# Designing a minibinder against PhnN

An asparagine sits on a loop amid the many arginines of this site on ribose 1,5-bisphosphate phosphokinase PhnN from Azotobacter vinelandii. The binder is a helical miniprotein of 81 residues.

Target sequence: MGGRLIYLMGASGSGKDSLLEAVRERVLAAGGRIVRRVVTRSPEAVGEDALGVSPERFEQLLAEGAFALHWRANGLAYGIPRQIDDWLVDGRDVLINGSRGHLAAARRRYPELCAVLLTVEPQVLRQRLLARGRETIEEIEARLARNARLPLDGEDCQRLDNSASLAQTAEALLRLIRKRACA

Starting binder: SKLEQGQEYLLKVVREYLGEDAYRAYRRKVRAARTLEEKQRVARQMFRAIAQVAPDSNLDDIISFLRHEFGISEGFLYSKN

The two are predicted to dock like this:
Amino acid sequence: MGGRLIYLMGASGSGKDSLLEAVRERVLAAGGRIVRRVVTRSPEAVGEDALGVSPERFEQLLAEGAFALHWRANGLAYGIPRQIDDWLVDGRDVLINGSRGHLAAARRRYPELCAVLLTVEPQVLRQRLLARGRETIEEIEARLARNARLPLDGEDCQRLDNSASLAQTAEALLRLIRKRACA
Amino acid sequence: SKLEQGQEYLLKVVREYLGEDAYRAYRRKVRAARTLEEKQRVARQMFRAIAQVAPDSNLDDIISFLRHEFGISEGFLYSKN
Repeated sequence: MGGRLIYLMGASGSGKDSLLEAVRERVLAAGGRIVRRVVTRSPEAVGEDALGVSPERFEQLLAEGAFALHWRANGLAYGIPRQIDDWLVDGRDVLINGSRGHLAAARRRYPELCAVLLTVEPQVLRQRLLARGRETIEEIEARLARNARLPLDGEDCQRLDNSASLAQTAEALLRLIRKRACA
Repeated sequence: SKLEQGQEYLLKVVREYLGEDAYRAYRRKVRAARTLEEKQRVARQMFRAIAQVAPDSNLDDIISFLRHEFGISEGFLYSKN
């Protein structure tokens, strides 16, 4: 029986990167793997949930067959390293940092993937974004309004609340992975 | 400048979501803009046009790229004219 692909999604400010760091060692110790998307943007971009490469490097990687999935959108190129296929065949669960916009493409390649949506109550999210001090109030409100428009009901995914402590969310994610409760 | 680089990126995204005719129309506007204020206005117009049709999750990637690569904030993109 092969491993499962765990596709972690969440809006900006939901704590997705922090959660991945919080579970990293325990996922690795259990034989799992964590992989980020390759995206054609600066590798030095702060706060990004993907590995940035130049367009030239991306084309080189593509020509070398480095990606299990690749696509173009938003004026960017995206890739998922083909190494995930080796790990999945070996029976390892693989956790990737994804986005809701690419979930359909991922499901076409991996029909049994486990989609996990990290959620945060709007008031908690507002306070976290304010505390970071990176965005203006206008930027924060635009982000919150856009998140409220995202369809949450009816999506075939597991929801994971990150409004409380990171440690609680990390334990919940690990239980979800161990139970194989994702569809 | 970074704003001009951001405009070139936005033109690419306009082409993707709105097609060739829109791309050519906005390219003319980008080339005609002389002052900083004019360039800023054209960048906002392009972003707003993209936002009308692009899925919200794709807008996250676009906004993140504009911010990190070109220093163009979300507040600037949603500013009134």

Every structure and every effect on binding here is a computed prediction, not a measurement. Each step makes one or more substitutions in the current lead, the best design so far.

1. Is binding better after Y17L, S64K and G75N, or not? Not; it is predicted to be worse, and the starting design remains the current lead. The binder loses an aromatic ring in helix 1, gains a positive charge in helix 4 and gives up a flexible glycine in helix 5. Neither version can be placed reliably on the target, so no contact explains the decline.

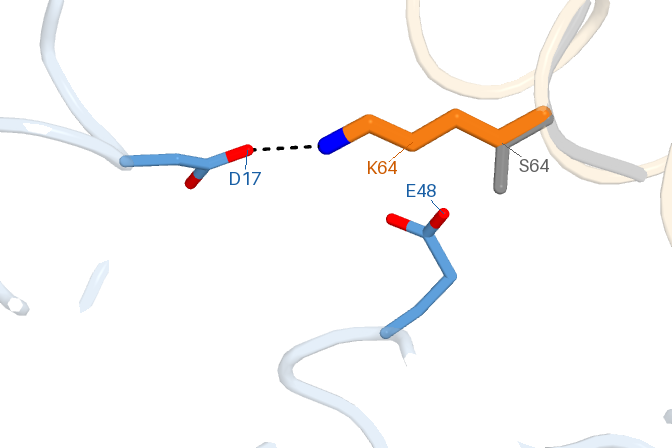
S64K with target Asp17 and Glu48, the old binder overlaid on the new pose; close-ups show the old side chain gray, the new one orange and target residues blue. The close-ups each come from a single predicted structure, whose polar contacts are dashed; some don't hold up in repeat predictions, and the text doesn't count them.

2. How do K12Y, D56E and E69S look for binding? Poor; modelled binding deteriorates. Helix 1 trades a lysine for an aromatic residue, while helix 4 has one acid lengthened and another removed. With the docking uncertain, no single substitution can be blamed.

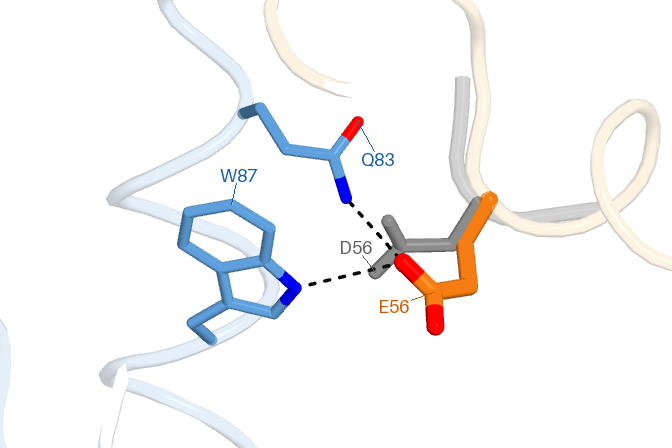
D56E with target Gln83 and Trp87, the old binder overlaid on the new pose.

3. True or false: F65R strengthens binding? False; predicted binding gets weaker. A hydrophobic ring in binder helix 4 becomes a flexible, charged chain. That may cost useful packing, but there is no dependable pose in which to check.

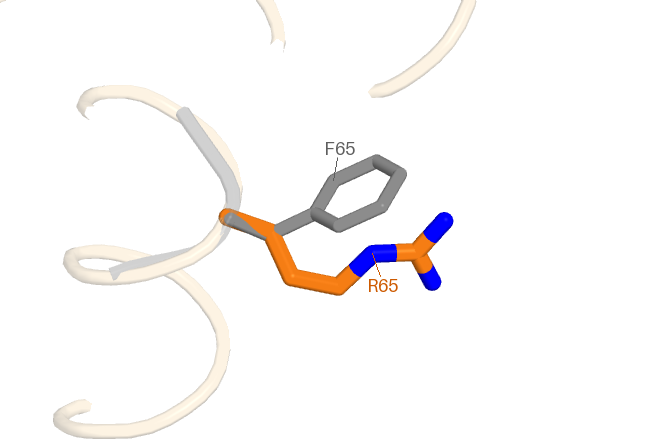
F65R, the old binder overlaid on the new pose, with no target residue close enough to draw.

4. Does the Y17T variant bind more tightly or more loosely than the current lead? More loosely, by prediction. Threonine keeps a hydroxyl in binder helix 1 but lacks tyrosine's ring and reach. Contacts are unresolved before and after.

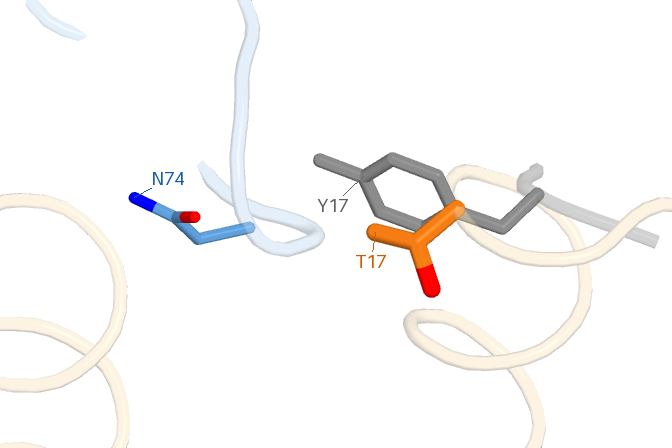
Y17T with target Asn74.

5. How would binding shift if the binder took on E74R? It would be expected to weaken. The substitution turns a negative charge in helix 5 positive, which could suit an arginine-rich site badly, although the placement is too uncertain to show a repulsion.

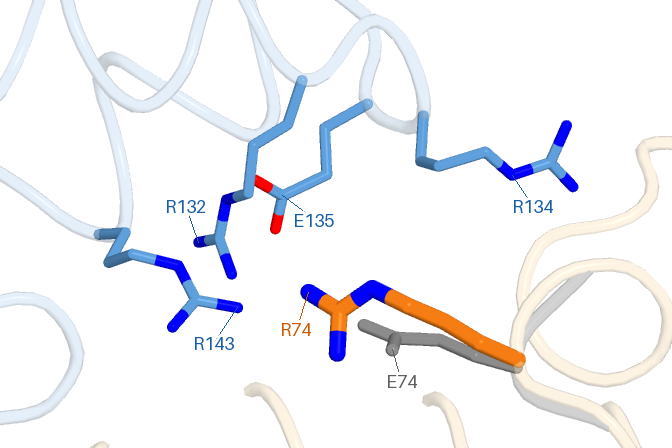
E74R with target Arg132, Arg134, Glu135 and Arg143, the old binder overlaid on the new pose.

6. Is binding better after V13W, or not? Not; it is computed to be worse. A compact hydrophobic side chain in binder helix 1 becomes the bulkiest available. Crowding is plausible, but neither design docks clearly enough to confirm it.

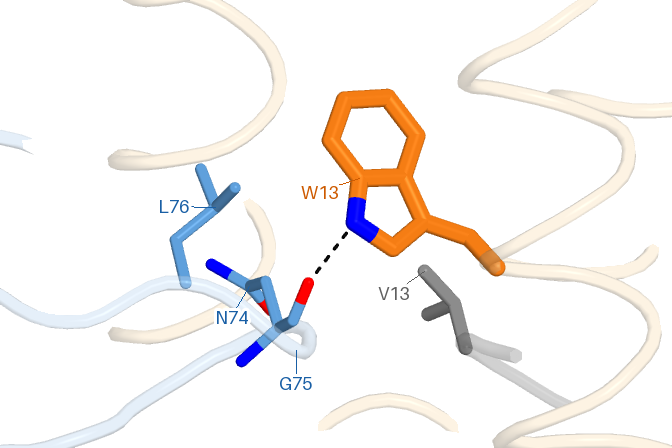
V13W with target Asn74, Gly75 and Leu76.

7. How do K12R, P55S and S64E look for binding? Unremarkable, with predicted binding about the same, so none is kept. Helix 1 retains its positive charge, a binder loop loses a rigid proline and helix 4 gains an acid. The binder still has no settled position.

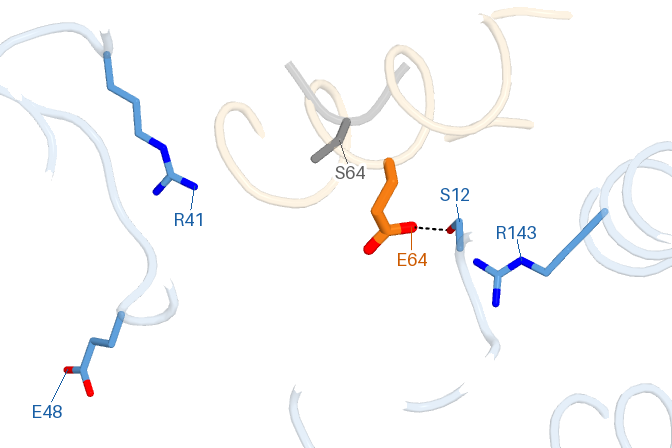
S64E with target Ser12, Arg41, Glu48 and Arg143.

8. True or false: E16T, Y17T and S64Y together strengthen binding? False; modelled binding gets weaker. Helix 4 gains a ring, and helix 1 gains adjacent threonines, whose branched side chains tend to suit helices poorly. No contacts can be assigned, but Y17T is unfavorable alone in step 4 and may contribute here.

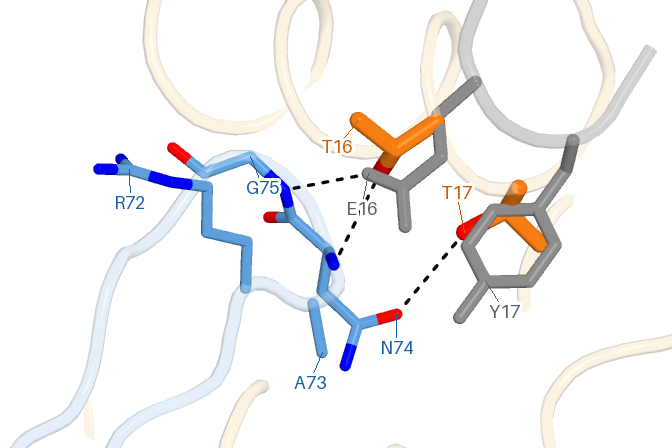
E16T and Y17T with target Arg72, Ala73, Asn74 and Gly75.

9. Does the Y17Q variant bind more tightly or more loosely than the current lead? More loosely, the prediction says. Glutamine suits helices and can form hydrogen bonds, yet like leucine and threonine it falls short of the binder's tyrosine. The long aromatic side chain may matter, though the pose remains undefined.

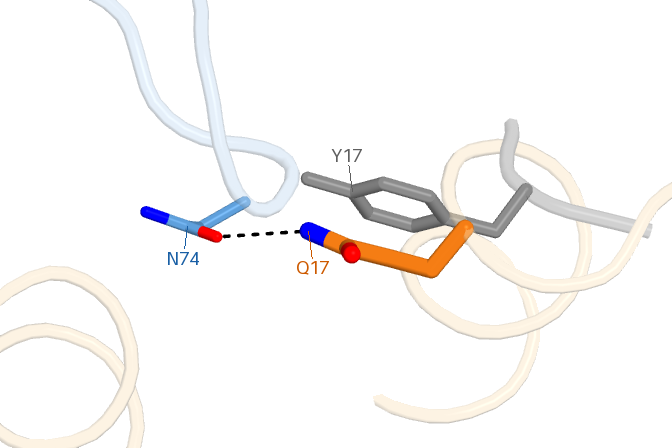
Y17Q with target Asn74.

10. How would binding shift if the binder took on S64H? It is predicted to stay about level. Binder Ser64 in helix 4 has no assignable contacts, whereas the histidine hydrogen-bonds to target Arg41 and rests against Arg41 and Glu48. These contacts bring no clear gain, and the substitution is dropped.

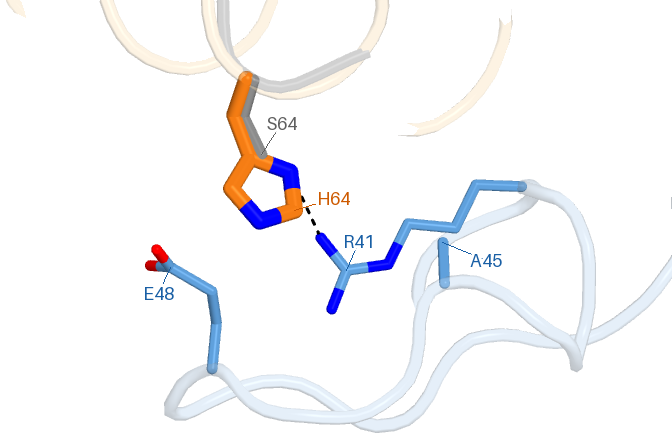
S64H with target Arg41, Ala45 and Glu48, the old binder overlaid on the new pose.

11. Is binding better after N58F, or not? Not; predicted binding is probably worse. A small polar amide in binder helix 4 gives way to a large nonpolar ring. Without a trustworthy pose for either design, the cause stays open.

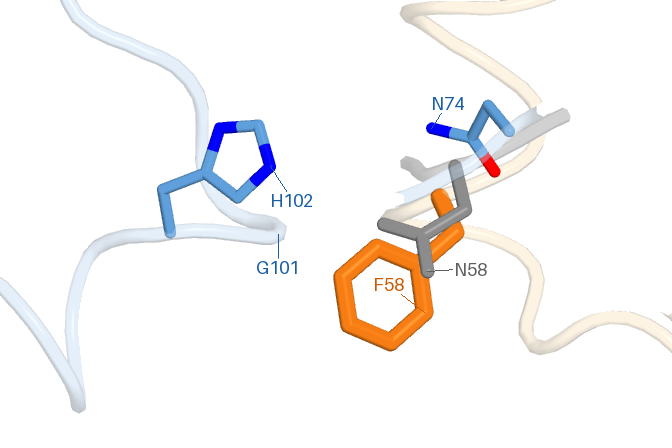
N58F with target Asn74, Gly101 and His102.

12. How does S64Y look for binding? Unremarkable; computed binding is essentially unchanged, and the starting design still leads. The placement is again unclear. Binder position 64 tolerates both histidine and tyrosine without benefit, which suggests that the decline in step 8 comes from helix 1.

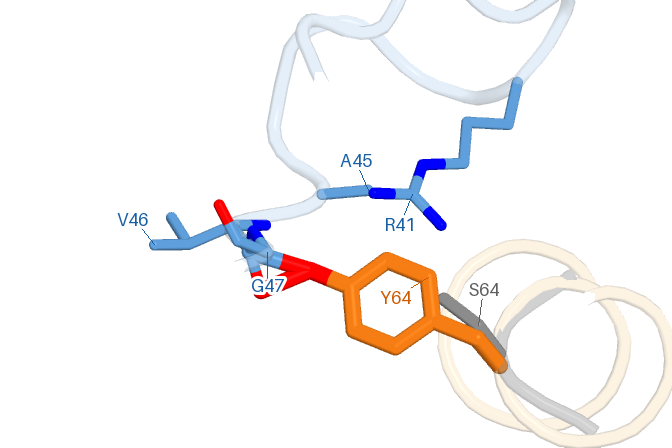
S64Y with target Arg41, Ala45, Val46 and Gly47, the old binder overlaid on the new pose.

13. True or false: Q40E, S57D and I62L together strengthen binding? True; predicted binding improves greatly, and all three pass into the current lead. The binder now takes a defined pose. In helix 4, its Asp57 forms a salt bridge with target Arg100 and hydrogen-bonds to that residue's backbone, while its Leu62 only grazes target Asn74. Binder Glu40 in helix 3 makes no lasting target contact. A short acid that engages both the charge and the backbone of an arginine is an attractive explanation, but the substitutions arrive together and none can take sole credit.

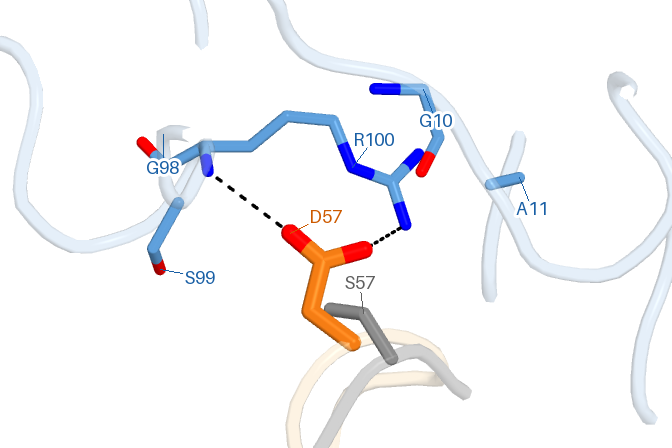
S57D with target Gly10, Ala11, Gly98, Ser99 and Arg100, the old binder overlaid on the new pose.

14. Does the variant with Y9T, Y17R and P55W bind more tightly or more loosely than the current lead? Far more loosely, by prediction, so it is discarded. In the lead, binder Tyr9 lies against target Asn74 and hydrogen-bonds to its backbone, and binder Tyr17 hydrogen-bonds to its side chain. The binder's loop residue Pro55 has no regular partner. After the substitutions, the defined pose is gone. Losing helix 1's hold on Asn74 is a likely reason, although the loop tryptophan may also contribute.

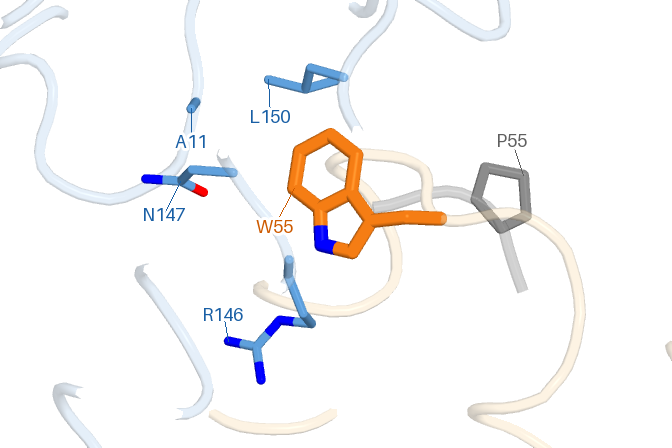
P55W with target Ala11, Arg146, Asn147 and Leu150, the old binder overlaid on the new pose.

15. How would binding shift if the binder took on A51S? It is expected to stay about the same, and the lead stands. In helix 3, Ala51 just brushes target Arg146, while Ser51 uses its backbone to hydrogen-bond to target Arg149. Binder Asp56 gains a salt bridge to Arg149, Leu59 settles against target Arg146, and His68 hydrogen-bonds to the backbone of target Val46. In exchange, binder Tyr9 and Glu16 lose their packing against target Asn74 and Ala73, and Asp57 loses its salt bridge to target Arg100. The gains and losses appear to cancel.

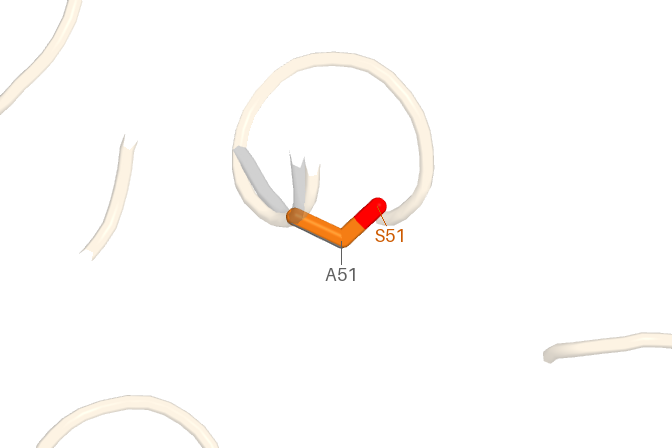
A51S, the old binder overlaid on the new pose, with no target residue close enough to draw.

16. Is binding better after A51W, D57Y and Y78K, or not? Not better; it is modelled as about unchanged, and none is kept. Binder Trp51 leans on target Arg143 and makes a backbone hydrogen bond to Arg146, which alanine only brushes. Tyr57 trades aspartate's polar bonds for packing against target Arg100, Gly101 and Leu150. In helix 5, Lys78 keeps tyrosine's contact with target Glu135 and adds a salt bridge, but comes close to the like charge of Arg143. Elsewhere, binder Tyr17 engages target Asn74 more fully, Asp56 gains a backbone hydrogen bond to target Ser12, and Glu69 loses its hydrogen bond to target Ser42. This too looks like an even trade.

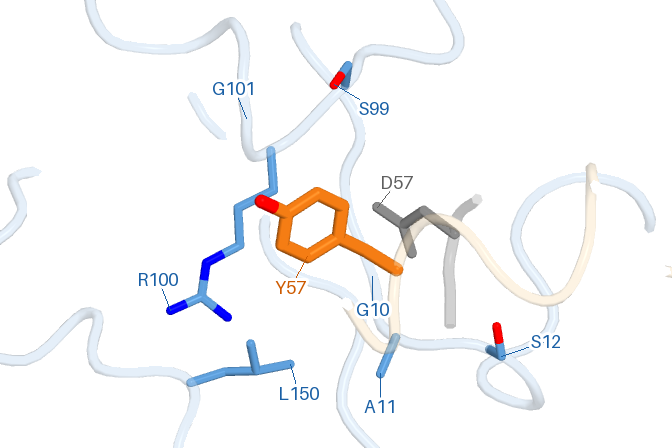
D57Y with target Gly10, Ala11, Ser12, Ser99, Arg100, Gly101 and Leu150.

17. How does K12R look for binding? Mildly promising: predicted binding improves slightly, and it joins the current lead. In helix 1, Lys12 skims target Gly75, whereas Arg12 has no consistent target contact. Binder Tyr9 gains packing against target Leu76, and binder Tyr78 gains a hydrogen bond to target Arg143, so the benefit seems indirect. The same substitution shows no gain in step 7, where it has two companions and no settled pose.

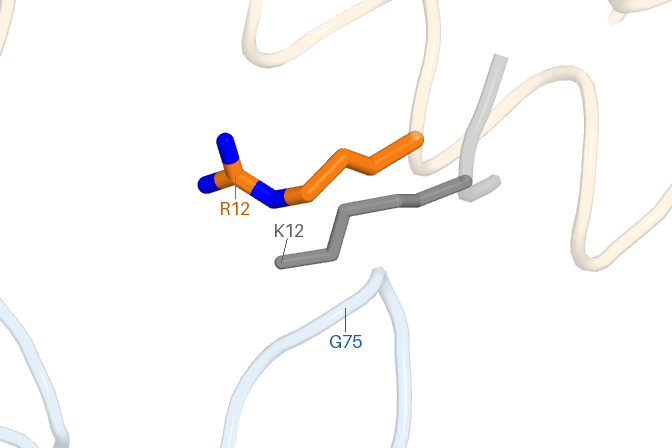
K12R with target Gly75.

18. True or false: A51S strengthens binding in the lead that now carries Arg12? True; computed binding improves, and the serine is kept. Binder residue 51 hydrogen-bonds through its backbone to target Arg146 both before and after, so its own contacts do not explain the gain. Binder Tyr17 adds a hydrogen bond to the backbone of target Asn74, while binder Tyr78 loses its bond to target Arg143. A subtle reseating may be responsible. The contrast with step 15 suggests that a substitution's value depends on the sequence around it.

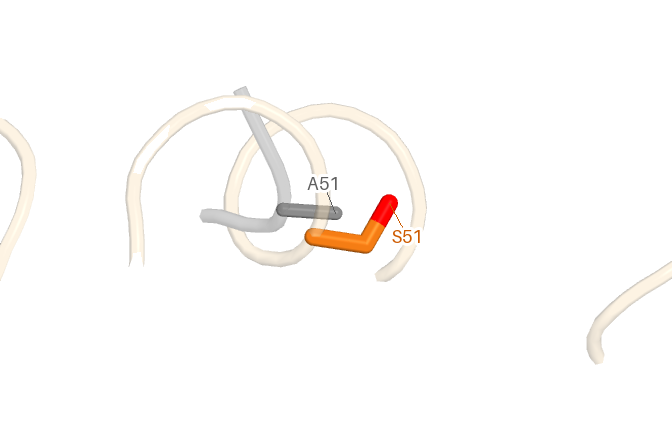
A51S, with no target residue close enough to draw.

19. Does the Y17H variant bind more tightly or more loosely than the current lead? Far more loosely, as modelled, and the lead is unchanged. Binder Tyr17 lies against target Asn74 and hydrogen-bonds to its side chain and backbone. Histidine keeps only the side-chain bond, and the pose shifts. Binder Asp56, Asp57 and Leu59 find new contacts with target Leu150, Gly101 and Arg146, respectively. However, binder Tyr9 and Glu16 lose their packing against target Asn74 and Ala73, and Ser51 loses its bond to Arg146. A polar ring alone seems insufficient without tyrosine's size and reach.

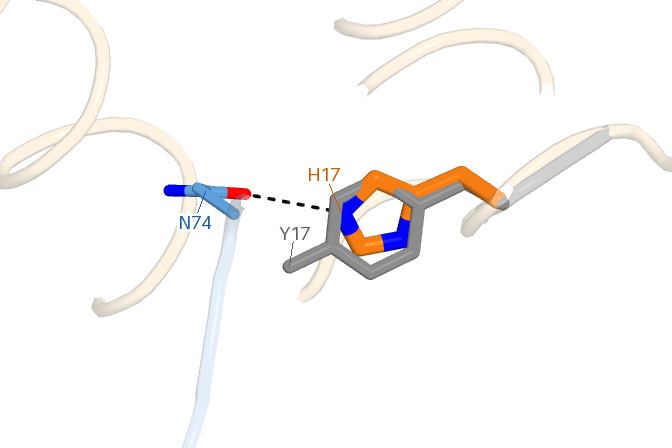
Y17H with target Asn74, the old binder overlaid on the new pose.

The best design overall comes from step 18 and carries K12R, Q40E, A51S, S57D and I62L. Its predicted binding is far better than the starting design's, and its interface is modelled with moderate confidence.

Final binder: SKLEQGQEYLLRVVREYLGEDAYRAYRRKVRAARTLEEKERVARQMFRAISQVAPDDNLDDLISFLRHEFGISEGFLYSKN

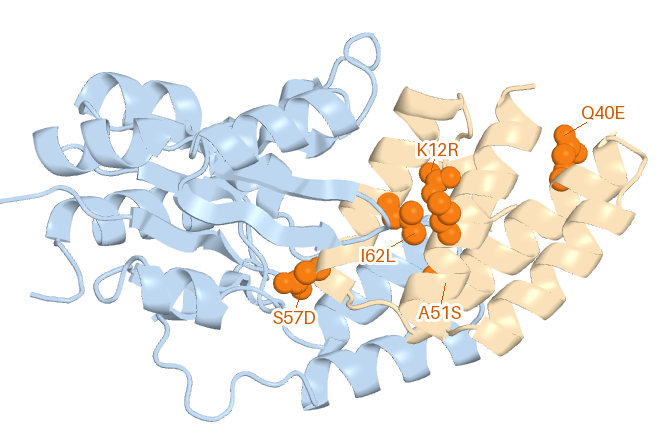
The whole final complex, with the target pale blue, the binder pale orange and the side chains that differ from the start as orange spheres.

The predictions favor a binder that surrounds target Asn74. Binder Tyr9 and Tyr17 supply packing and hydrogen bonds, Val13 and Leu62 add modestly sized hydrophobic surfaces, and Glu16 and the backbone of Asn58 add polar contacts with that loop. Tyrosine at position 17 has the strongest support, since threonine, glutamine and histidine each do worse alone.

They also favor acids facing the target's arginines: binder Asp56 pairs with Arg143 and Arg146, Asp57 with Arg100, and Asp61 with Arg37, although position 57 tolerates tyrosine alongside other substitutions. Around these, binder Phe65 rests against target Arg41 and Leu76, Glu69 hydrogen-bonds to target Ser42, Arg48 pairs with target Glu139, and Tyr78 lies against target Arg134 and Glu135. Binder Arg12 and Ser51 appear to help indirectly.

On the evidence of the starting design, the predictions also argue against tryptophan at binder position 13, arginine at 65 or 74, and probably phenylalanine at 58. New contacts elsewhere bring no predicted gain in the steps where they come at the cost of packing against the target's Asn74 loop.